Designing a minibinder against the acetylase RimI, one round at a time

The surface this binder covers is a mixed one. Strands present tyrosines and greasy side chains beside charged ones, a nearby helix offers mostly small residues, and the loops around them add arginines, acids and prolines. The target is the ribosomal protein S18 acetylase RimI from Pseudomonadota, and the sequence shown may be one domain of it. The binder is a small helical protein of 69 residues. All structures and binding effects described here are computed predictions, not laboratory measurements.

Target sequence, RimI: MVTIRQNAFDFSRFTLKNATPDHCDDICKLVNMTYRGKAGWTRETDIISGNRTHIGEITAAMSRPDAQFLVVYRERLLAACIYLAKEQQHAYIGFFSVHPNFQGRGIGKHVLQQAEIIAKQQLQARKIVMFVVSQRHELIAFYQRRGYQRTDRIEEYPLHRGIGTPRVHGLTIEYLEKYIEKLV

Starting binder sequence: QSDDEALADFLFYSYIWSLAFSIGISPELTQRIVPYIRERRDEYRARFRRLSLEQAQARLRELAEEVAR

Predicted structure:
Amino acid sequence: MVTIRQNAFDFSRFTLKNATPDHCDDICKLVNMTYRGKAGWTRETDIISGNRTHIGEITAAMSRPDAQFLVVYRERLLAACIYLAKEQQHAYIGFFSVHPNFQGRGIGKHVLQQAEIIAKQQLQARKIVMFVVSQRHELIAFYQRRGYQRTDRIEEYPLHRGIGTPRVHGLTIEYLEKYIEKLV
Amino acid sequence: QSDDEALADFLFYSYIWSLAFSIGISPELTQRIVPYIRERRDEYRARFRRLSLEQAQARLRELAEEVAR
Repeated sequence: MVTIRQNAFDFSRFTLKNATPDHCDDICKLVNMTYRGKAGWTRETDIISGNRTHIGEITAAMSRPDAQFLVVYRERLLAACIYLAKEQQHAYIGFFSVHPNFQGRGIGKHVLQQAEIIAKQQLQARKIVMFVVSQRHELIAFYQRRGYQRTDRIEEYPLHRGIGTPRVHGLTIEYLEKYIEKLV
Repeated sequence: QSDDEALADFLFYSYIWSLAFSIGISPELTQRIVPYIRERRDEYRARFRRLSLEQAQARLRELAEEVAR
């Protein structure tokens, strides 16, 4: 029995796999729970009301030919999900969520690292881009620790997408980026 | 510059995909609509930024009918 293995979290059981349509309901619930739930990664519900996404958006995203929805299941529980879409030479990350039961154990870092490898090797992207609500300071810090940099691009929260209503004045999104072609 | 355009394109086409699904346009037809819009990117991006959700849905349905012909 390896003592170090008992103290270290076994990330080999958290390998990303392509989602199937059967996973869409679980993905929708996880995203909404972690973004707009009362328990989870951040408490976005203090600044945005309503759902973050709906089943139609998840299904449409999964149907794009240049995109991959990726999931990790532990038994019947969706532990994490992440979405990658390619546009030109960039990969865009969206819907990144880790179930509250698995937060605080480095699973988010592990999942993101796998997605970065996929973006470089399978999508042949030079750069990864994502957006984050500007007021989610801890989430931005998480990405910065993973080598993402803030950009000058700040935009109004996209009210027309039906992804929630701001509770606060002046809500914005920021774009973060990480160049991955230099990971030789 | 070109990076700003790539991001704007990603956001716009993601919006088009989500919008198409919301009004029942099939993925197969949407895969034909997006390239049509890409060829006329500046026109469609400017046009759609100014529309309400309902107006955008109506406009996209009209385009879908044109593309389906």

The starting binder has no reliable predicted placement on the target, so its first contacts are unknown. Each round mutates the working design, and a change is kept only if the prediction improves.

Round 1. The mutations are D4->N and A6->E, both on the binder's first helix. Predicted affinity decreases, and the starting design stays. Neither the old nor the new version has a dependable modelled pose, so there are no contacts to explain the drop. Both mutations alter charge, one removing an acid and the other adding one, but their effects can't be separated.

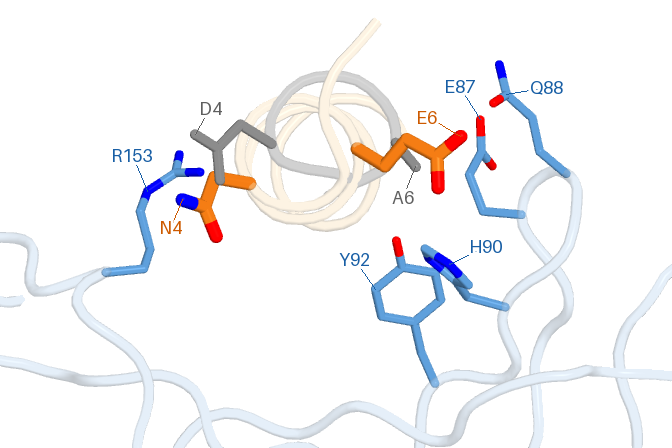
Close-up of D4->N and A6->E, with the old side chains in gray, the new ones in orange and target residues E87, Q88, H90, Y92 and R153 in blue. Dashes in these pictures mark polar contacts in a single prediction; the text follows the consensus of the predictions, so the two can differ.

Round 2. The mutation is A6->V, alone. Predicted affinity increases, and V6 joins the working design. A confident pose now appears, with V6 packing against the target's E87, Q88, H90 and Y92. Valine is larger than alanine and still nonpolar, so a likely reason is that it fills more of the space beside these strand and loop residues.

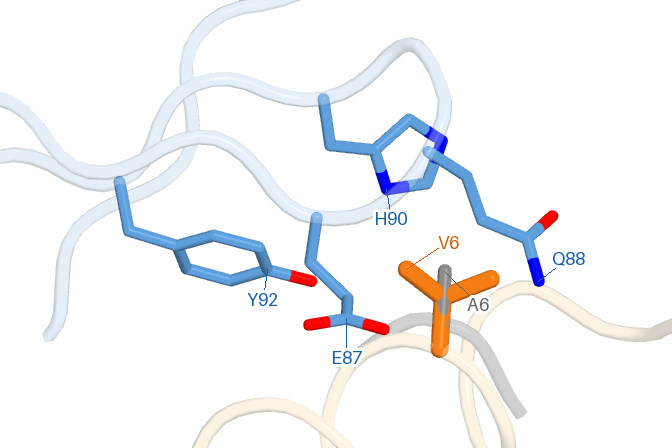
Close-up of A6->V beside target residues E87, Q88, H90 and Y92.

Round 3. The mutation is F10->T, one helical turn further along. Predicted affinity decreases sharply, and F10 stays. The phenylalanine had packed on the target's A85, E87 and Y92; with threonine, the model finds no trustworthy placement. Threonine brings a polar hydroxyl to a largely nonpolar contact, which may be part of the problem.

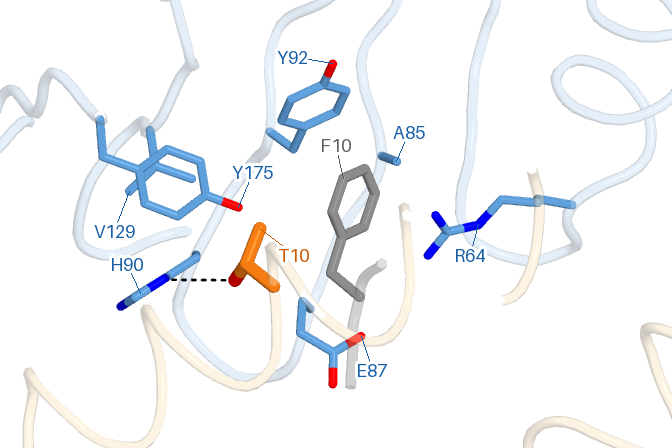
Close-up of F10->T, with target residues R64, A85, E87, H90, Y92, V129 and Y175.

Round 4. The mutation is L11->Q. There is a large fall in predicted affinity, so L11 is retained. The leucine made only light contact with the target's R161 and Y175, yet the confident pose is lost with glutamine. Swapping a nonpolar side chain for a polar one is the plain chemical difference, though such slight contacts don't explain so large an effect.

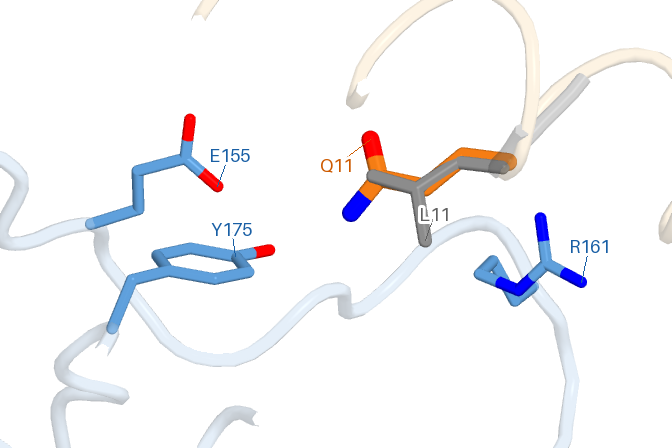
Close-up of L11->Q, the variant laid onto the earlier design's pose, with target residues E155, R161 and Y175.

Round 5. Three mutations come together: D3->T, F21->Y and R49->N. Predicted affinity increases, and all three are carried forward. D3 had a salt bridge with the target's K127 but sat close to E177, a like charge. T3 hydrogen-bonds to both and packs on V129 and T151. Y21 keeps the contact with G56 and T59 but loses A60, while residue 49 has no steady contact in either version. The pose also shifts, bringing D4 onto Y175 and L7 onto V129 and M130. Easing the repulsion at E177 may help, but no single mutation can take the credit.

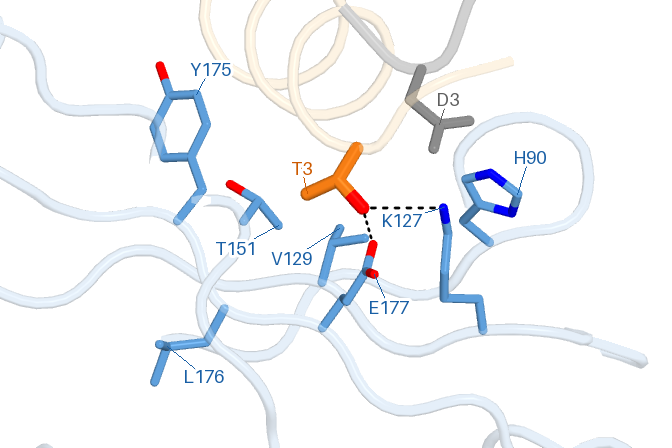
Close-up of D3->T, with target residues H90, K127, V129, T151, Y175, L176 and E177.

Round 6. The mutations are Q1->N, at the binder's start, and R38->Y, on its second helix. Predicted affinity decreases greatly, and both are dropped. Q1 had packed on and hydrogen-bonded to the target's Q88, while R38 formed a salt bridge with E87 despite lying near the like-charged R64. The variant has no confident pose. Tyrosine can't replace arginine's positive charge, a plausible part of the loss, but the two changes aren't separated.

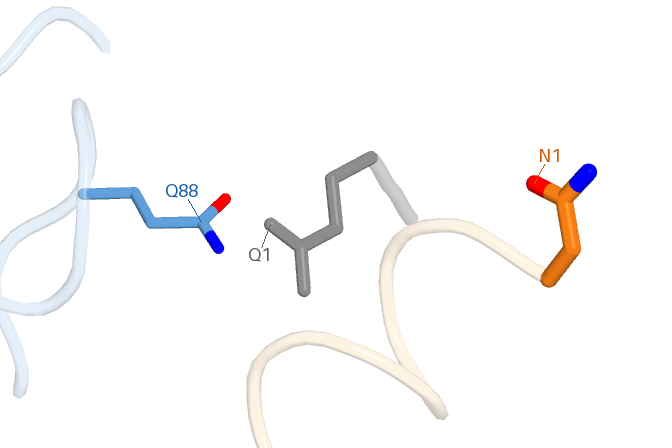
Close-up of Q1->N, the variant laid onto the earlier design's pose, with target residue Q88.

Round 7. The mutation is F10->Y. Predicted affinity drops by a wide margin, and F10 stays. In the shifted pose, F10 packs on the target's R64, Y83, A85 and Y92; the tyrosine variant has no reliable pose. Tyrosine keeps the aromatic ring and adds a hydroxyl, so a polar group may be poorly tolerated here, as it may have been with threonine.

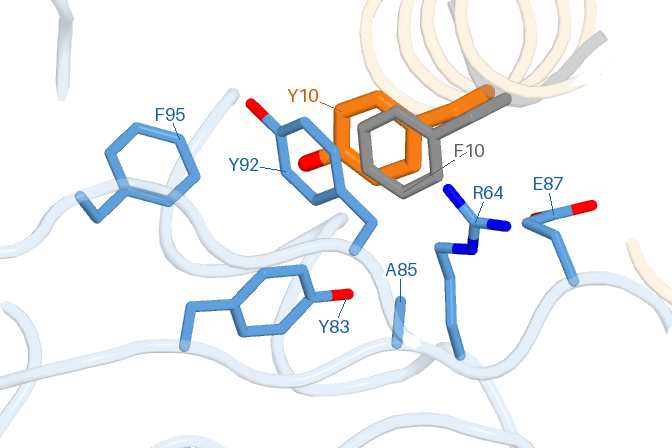
Close-up of F10->Y, with target residues R64, Y83, A85, E87, Y92 and F95.

Round 8. The mutation is Y15->N. Predicted affinity decreases, and Y15 remains. The tyrosine packed on H160, in a target helix; the asparagine only grazes neighboring R161, and the pose shifts. A smaller, non-aromatic side chain probably covers less of this edge.

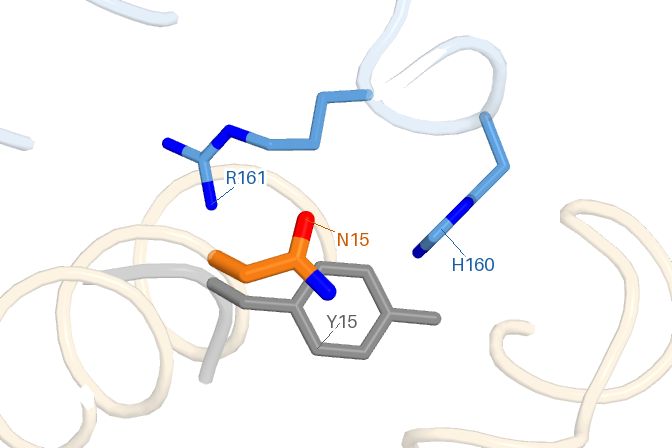
Close-up of Y15->N, with target residues H160 and R161.

Round 9. The mutations are D9->A and Y13->F. The result is a decrease in predicted affinity, and neither is kept. D9 packed on the target's E87 despite their like charges, while A9 makes only faint contact there. F13 keeps a light touch on R64 but loses the one on E87. Removing a like-charge clash might be expected to help, so the contacts don't fully explain this result.

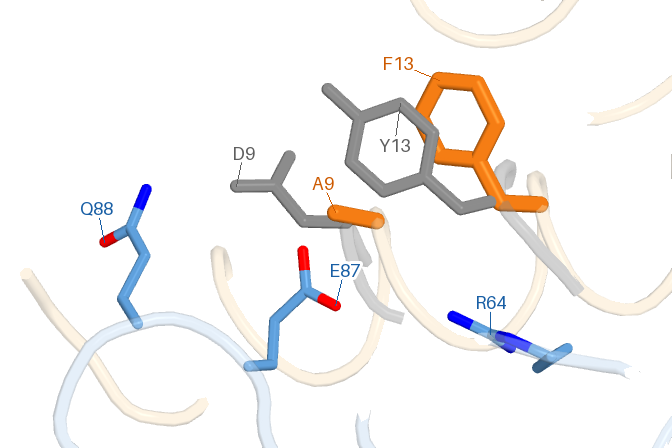
Close-up of D9->A and Y13->F, with target residues R64, E87 and Q88.

Round 10. The mutation is S18->F. Predicted affinity increases, and F18 enters the working design. The small serine made slight contact with the target's E57 and A60; the phenylalanine packs on G56. Elsewhere, V6 reaches V129 and Y21 regains A60, though Y15 no longer packs on H160. A large nonpolar ring probably suits the open space beside a glycine.

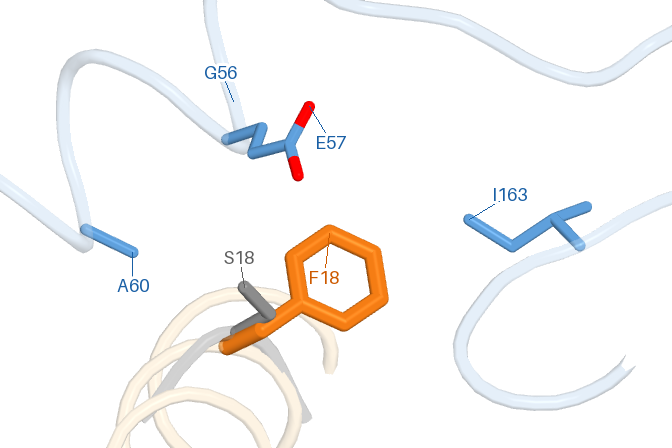
Close-up of S18->F, with target residues G56, E57, A60 and I163.

Round 11. The mutations are L7->V and L11->M. Predicted affinity increases, and both are kept. V7 holds the target's Y92, V129, M130 and Y175 and adds F131. M11 stays on F131 and gains P158 and R161, with its backbone also hydrogen-bonding to R161. Both replacements remain nonpolar, which suits this greasy patch, but the gain belongs to the pair.

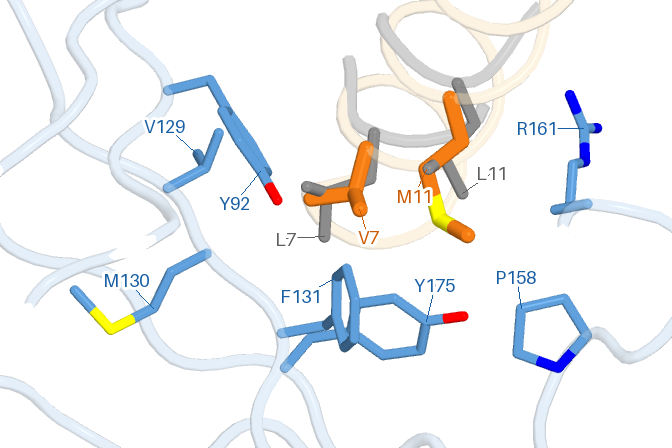
Close-up of L7->V and L11->M, with target residues Y92, V129, M130, F131, P158, R161 and Y175.

Round 12. The mutations are V7->W and Y15->H. Predicted affinity falls steeply, and both are rejected. W7 gains a hydrogen bond to the target's Y175 but no longer packs on V129 or M130, and M11 loses F131. H15 keeps only a faint touch on R161. Tryptophan may simply be too bulky for the space valine fills, though H15 could contribute.

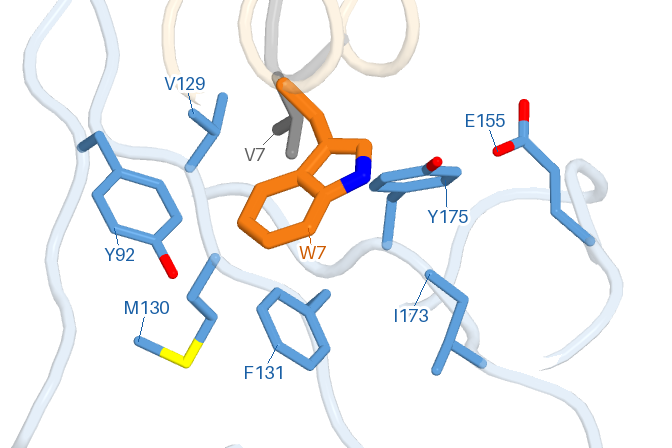
Close-up of V7->W, with target residues Y92, V129, M130, F131, E155, I173 and Y175.

Round 13. The mutations are V7->I and Y13->R. Predicted affinity decreases sharply, and the working design is unchanged. I7 keeps V129, M130 and Y175 but loses Y92 and F131. R13 forms salt bridges with the target's D66 and E87, yet it sits near the like-charged R64, and R38 loses its own bridge to E87. One reading is that the new arginine competes for an acid already in use; how much each mutation costs is unresolved.

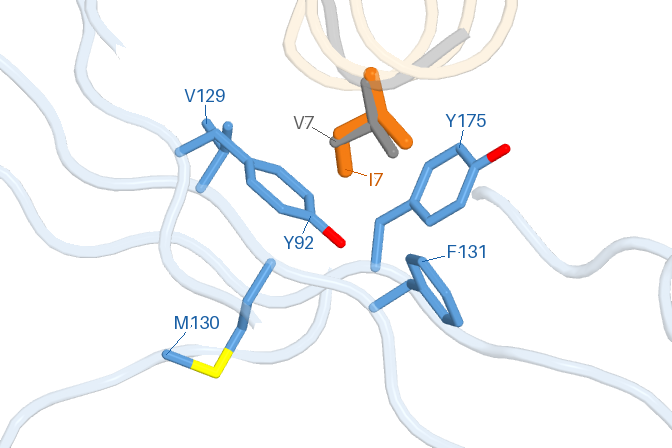
Close-up of V7->I, with target residues Y92, V129, M130, F131 and Y175.

Round 14. The mutations are Y21->M, Q31->D and N49->R. Predicted affinity decreases, and none is adopted. M21 keeps the target's T59 and A60 but loses G56. Q31 had packed on P65, which D31 hardly reaches, and residue 49 trades a faint touch on H160 for one on R161. Lost packing at positions 21 and 31 is a reasonable explanation, but the three can't be ranked.

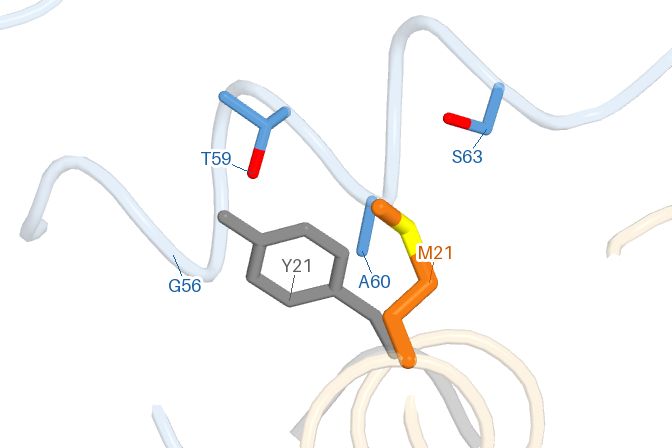
Close-up of Y21->M, with target residues G56, T59, A60 and S63.

Round 15. The mutations are F10->A and S14->N. Predicted affinity increases, and both are carried forward. A10 gives up packing on the target's R64, Y83 and A85, but keeps Y92, gains E87 and makes a backbone hydrogen bond to R64. N14 retains the hydrogen bond to R64 that S14 had, and adds both a hydrogen bond to Y83 and packing on it. The larger polar side chain may make up for the lost ring, but the pair was tested only together.

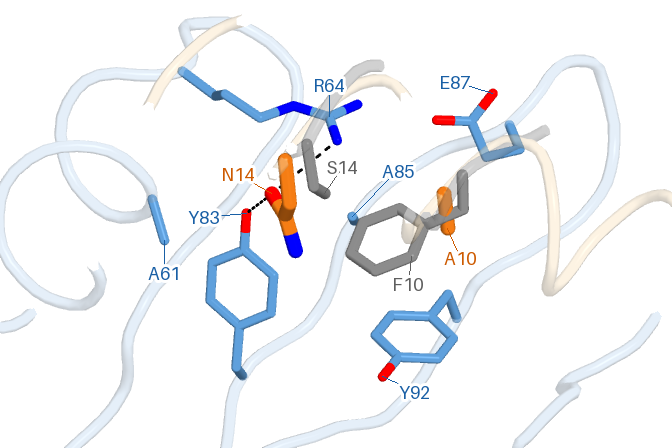
Close-up of F10->A and S14->N, with target residues A61, R64, Y83, A85, E87 and Y92.

Round 16. The mutations are Y15->T and R38->Q. Predicted affinity decreases, and both are discarded. T15 touches H160 and R161 only lightly, much as Y15 touched R161. R38 had salt bridges with the target's D66 and E87; Q38 has no steady contact. Losing the positive charge between two acids is the likelier cause, though the round doesn't isolate it.

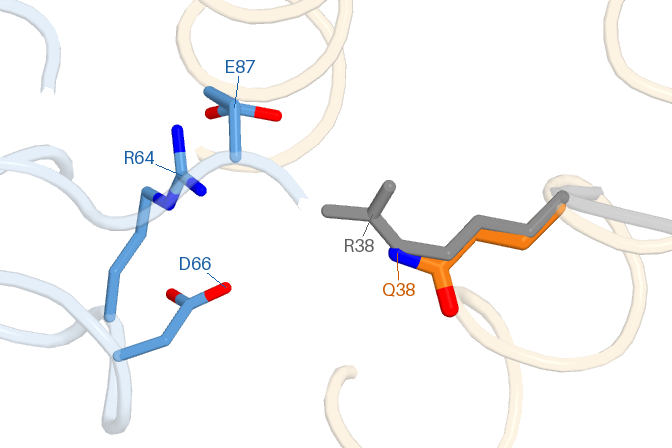
Close-up of R38->Q, with target residues R64, D66 and E87.

Round 17. The mutations are D4->V, M11->L and F12->K. Predicted affinity falls heavily, and all three are dropped. D4 had a salt bridge with the target's R153 and packed on Y175, M11 packed on F131, and F12 brushed R161. The variant has no confident pose. Valine can't keep the salt bridge, and lysine brings positive charge towards an arginine; either could hurt, and the blame can't be divided.

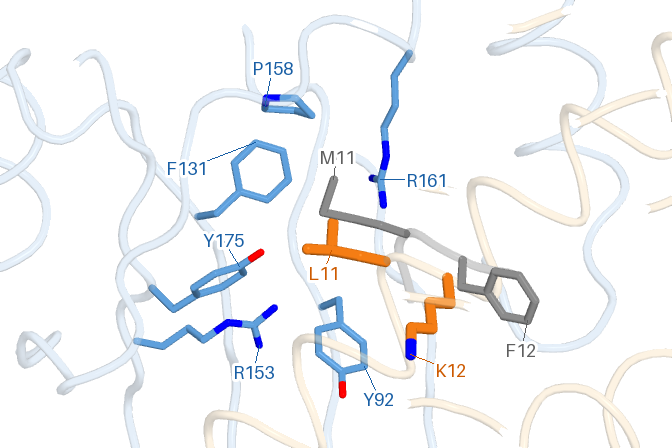
Close-up of M11->L and F12->K, with target residues Y92, F131, R153, P158, R161 and Y175.

Round 18. The mutation is N14->V. There is a large decrease in predicted affinity, and N14 stays. The asparagine's hydrogen bonds to the target's R64 and Y83 disappear, and V14 packs on E57 instead. Further away, D4 loses its salt bridge with R153. Valine's side chain can't form hydrogen bonds, which probably explains much of the drop.

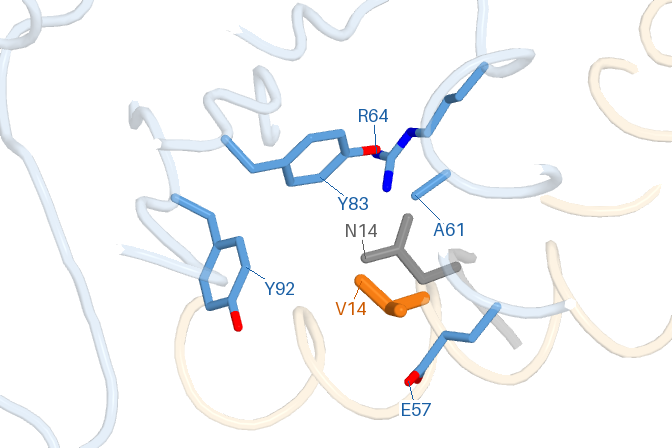
Close-up of N14->V, with target residues E57, A61, R64, Y83 and Y92.

The best design is therefore the one from round 15, with T3, V6, V7, A10, M11, N14, F18, Y21 and N49 in place of the original residues. Its predicted affinity is far above the starting design's, and its modelled interface is confident.

Final binder sequence: QSTDEVVADAMFYNYIWFLAYSIGISPELTQRIVPYIRERRDEYRARFNRLSLEQAQARLRELAEEVAR

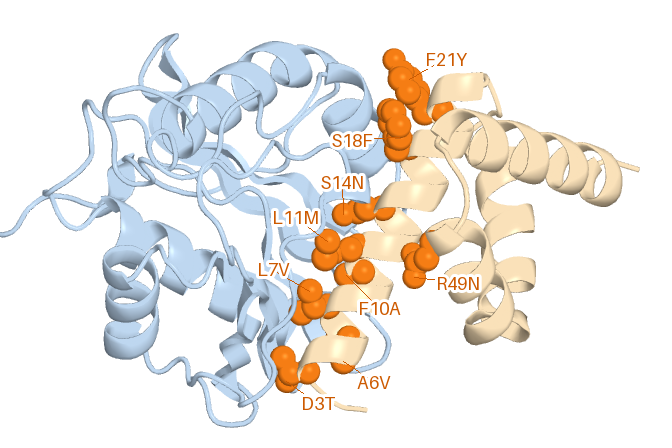
The whole final complex, with the target in pale blue, the binder in pale orange and the side chains that differ from the start as orange spheres.

What does this target want from a binder? The predictions favor a first helix that carries most of the interface, with nonpolar side chains at its center. Valine at 6 helps on its own. At 7, valine does well beside Y92, V129, M130, F131 and Y175, while tryptophan and isoleucine appear only in rounds that fall, each with a partner mutation. Position 11 favors a nonpolar residue: glutamine fails alone, and methionine is part of a gain.

Position 10 is best kept free of a hydroxyl, since threonine and tyrosine both fail alone; alanine works in combination with N14. That asparagine matters for its hydrogen bonds to R64 and Y83, and valine is a poor substitute. Near the target's small helix residues, phenylalanine at 18 helps alone, and tyrosine at 21 looks preferable to methionine, with less certainty. W17, never varied, packs on A60, S63, R64 and P65 and is worth keeping.

Charge should match its surroundings. An arginine at 38 suits D66 and E87, an acid at 4 suits R153, and threonine at 3 can serve both K127 and E177, although all three were tested only alongside other mutations. Tyrosine at 15 is favored over asparagine. Avoid polar swaps in the greasy center, extra bulk at 7 and the loss of paired charges at the edges.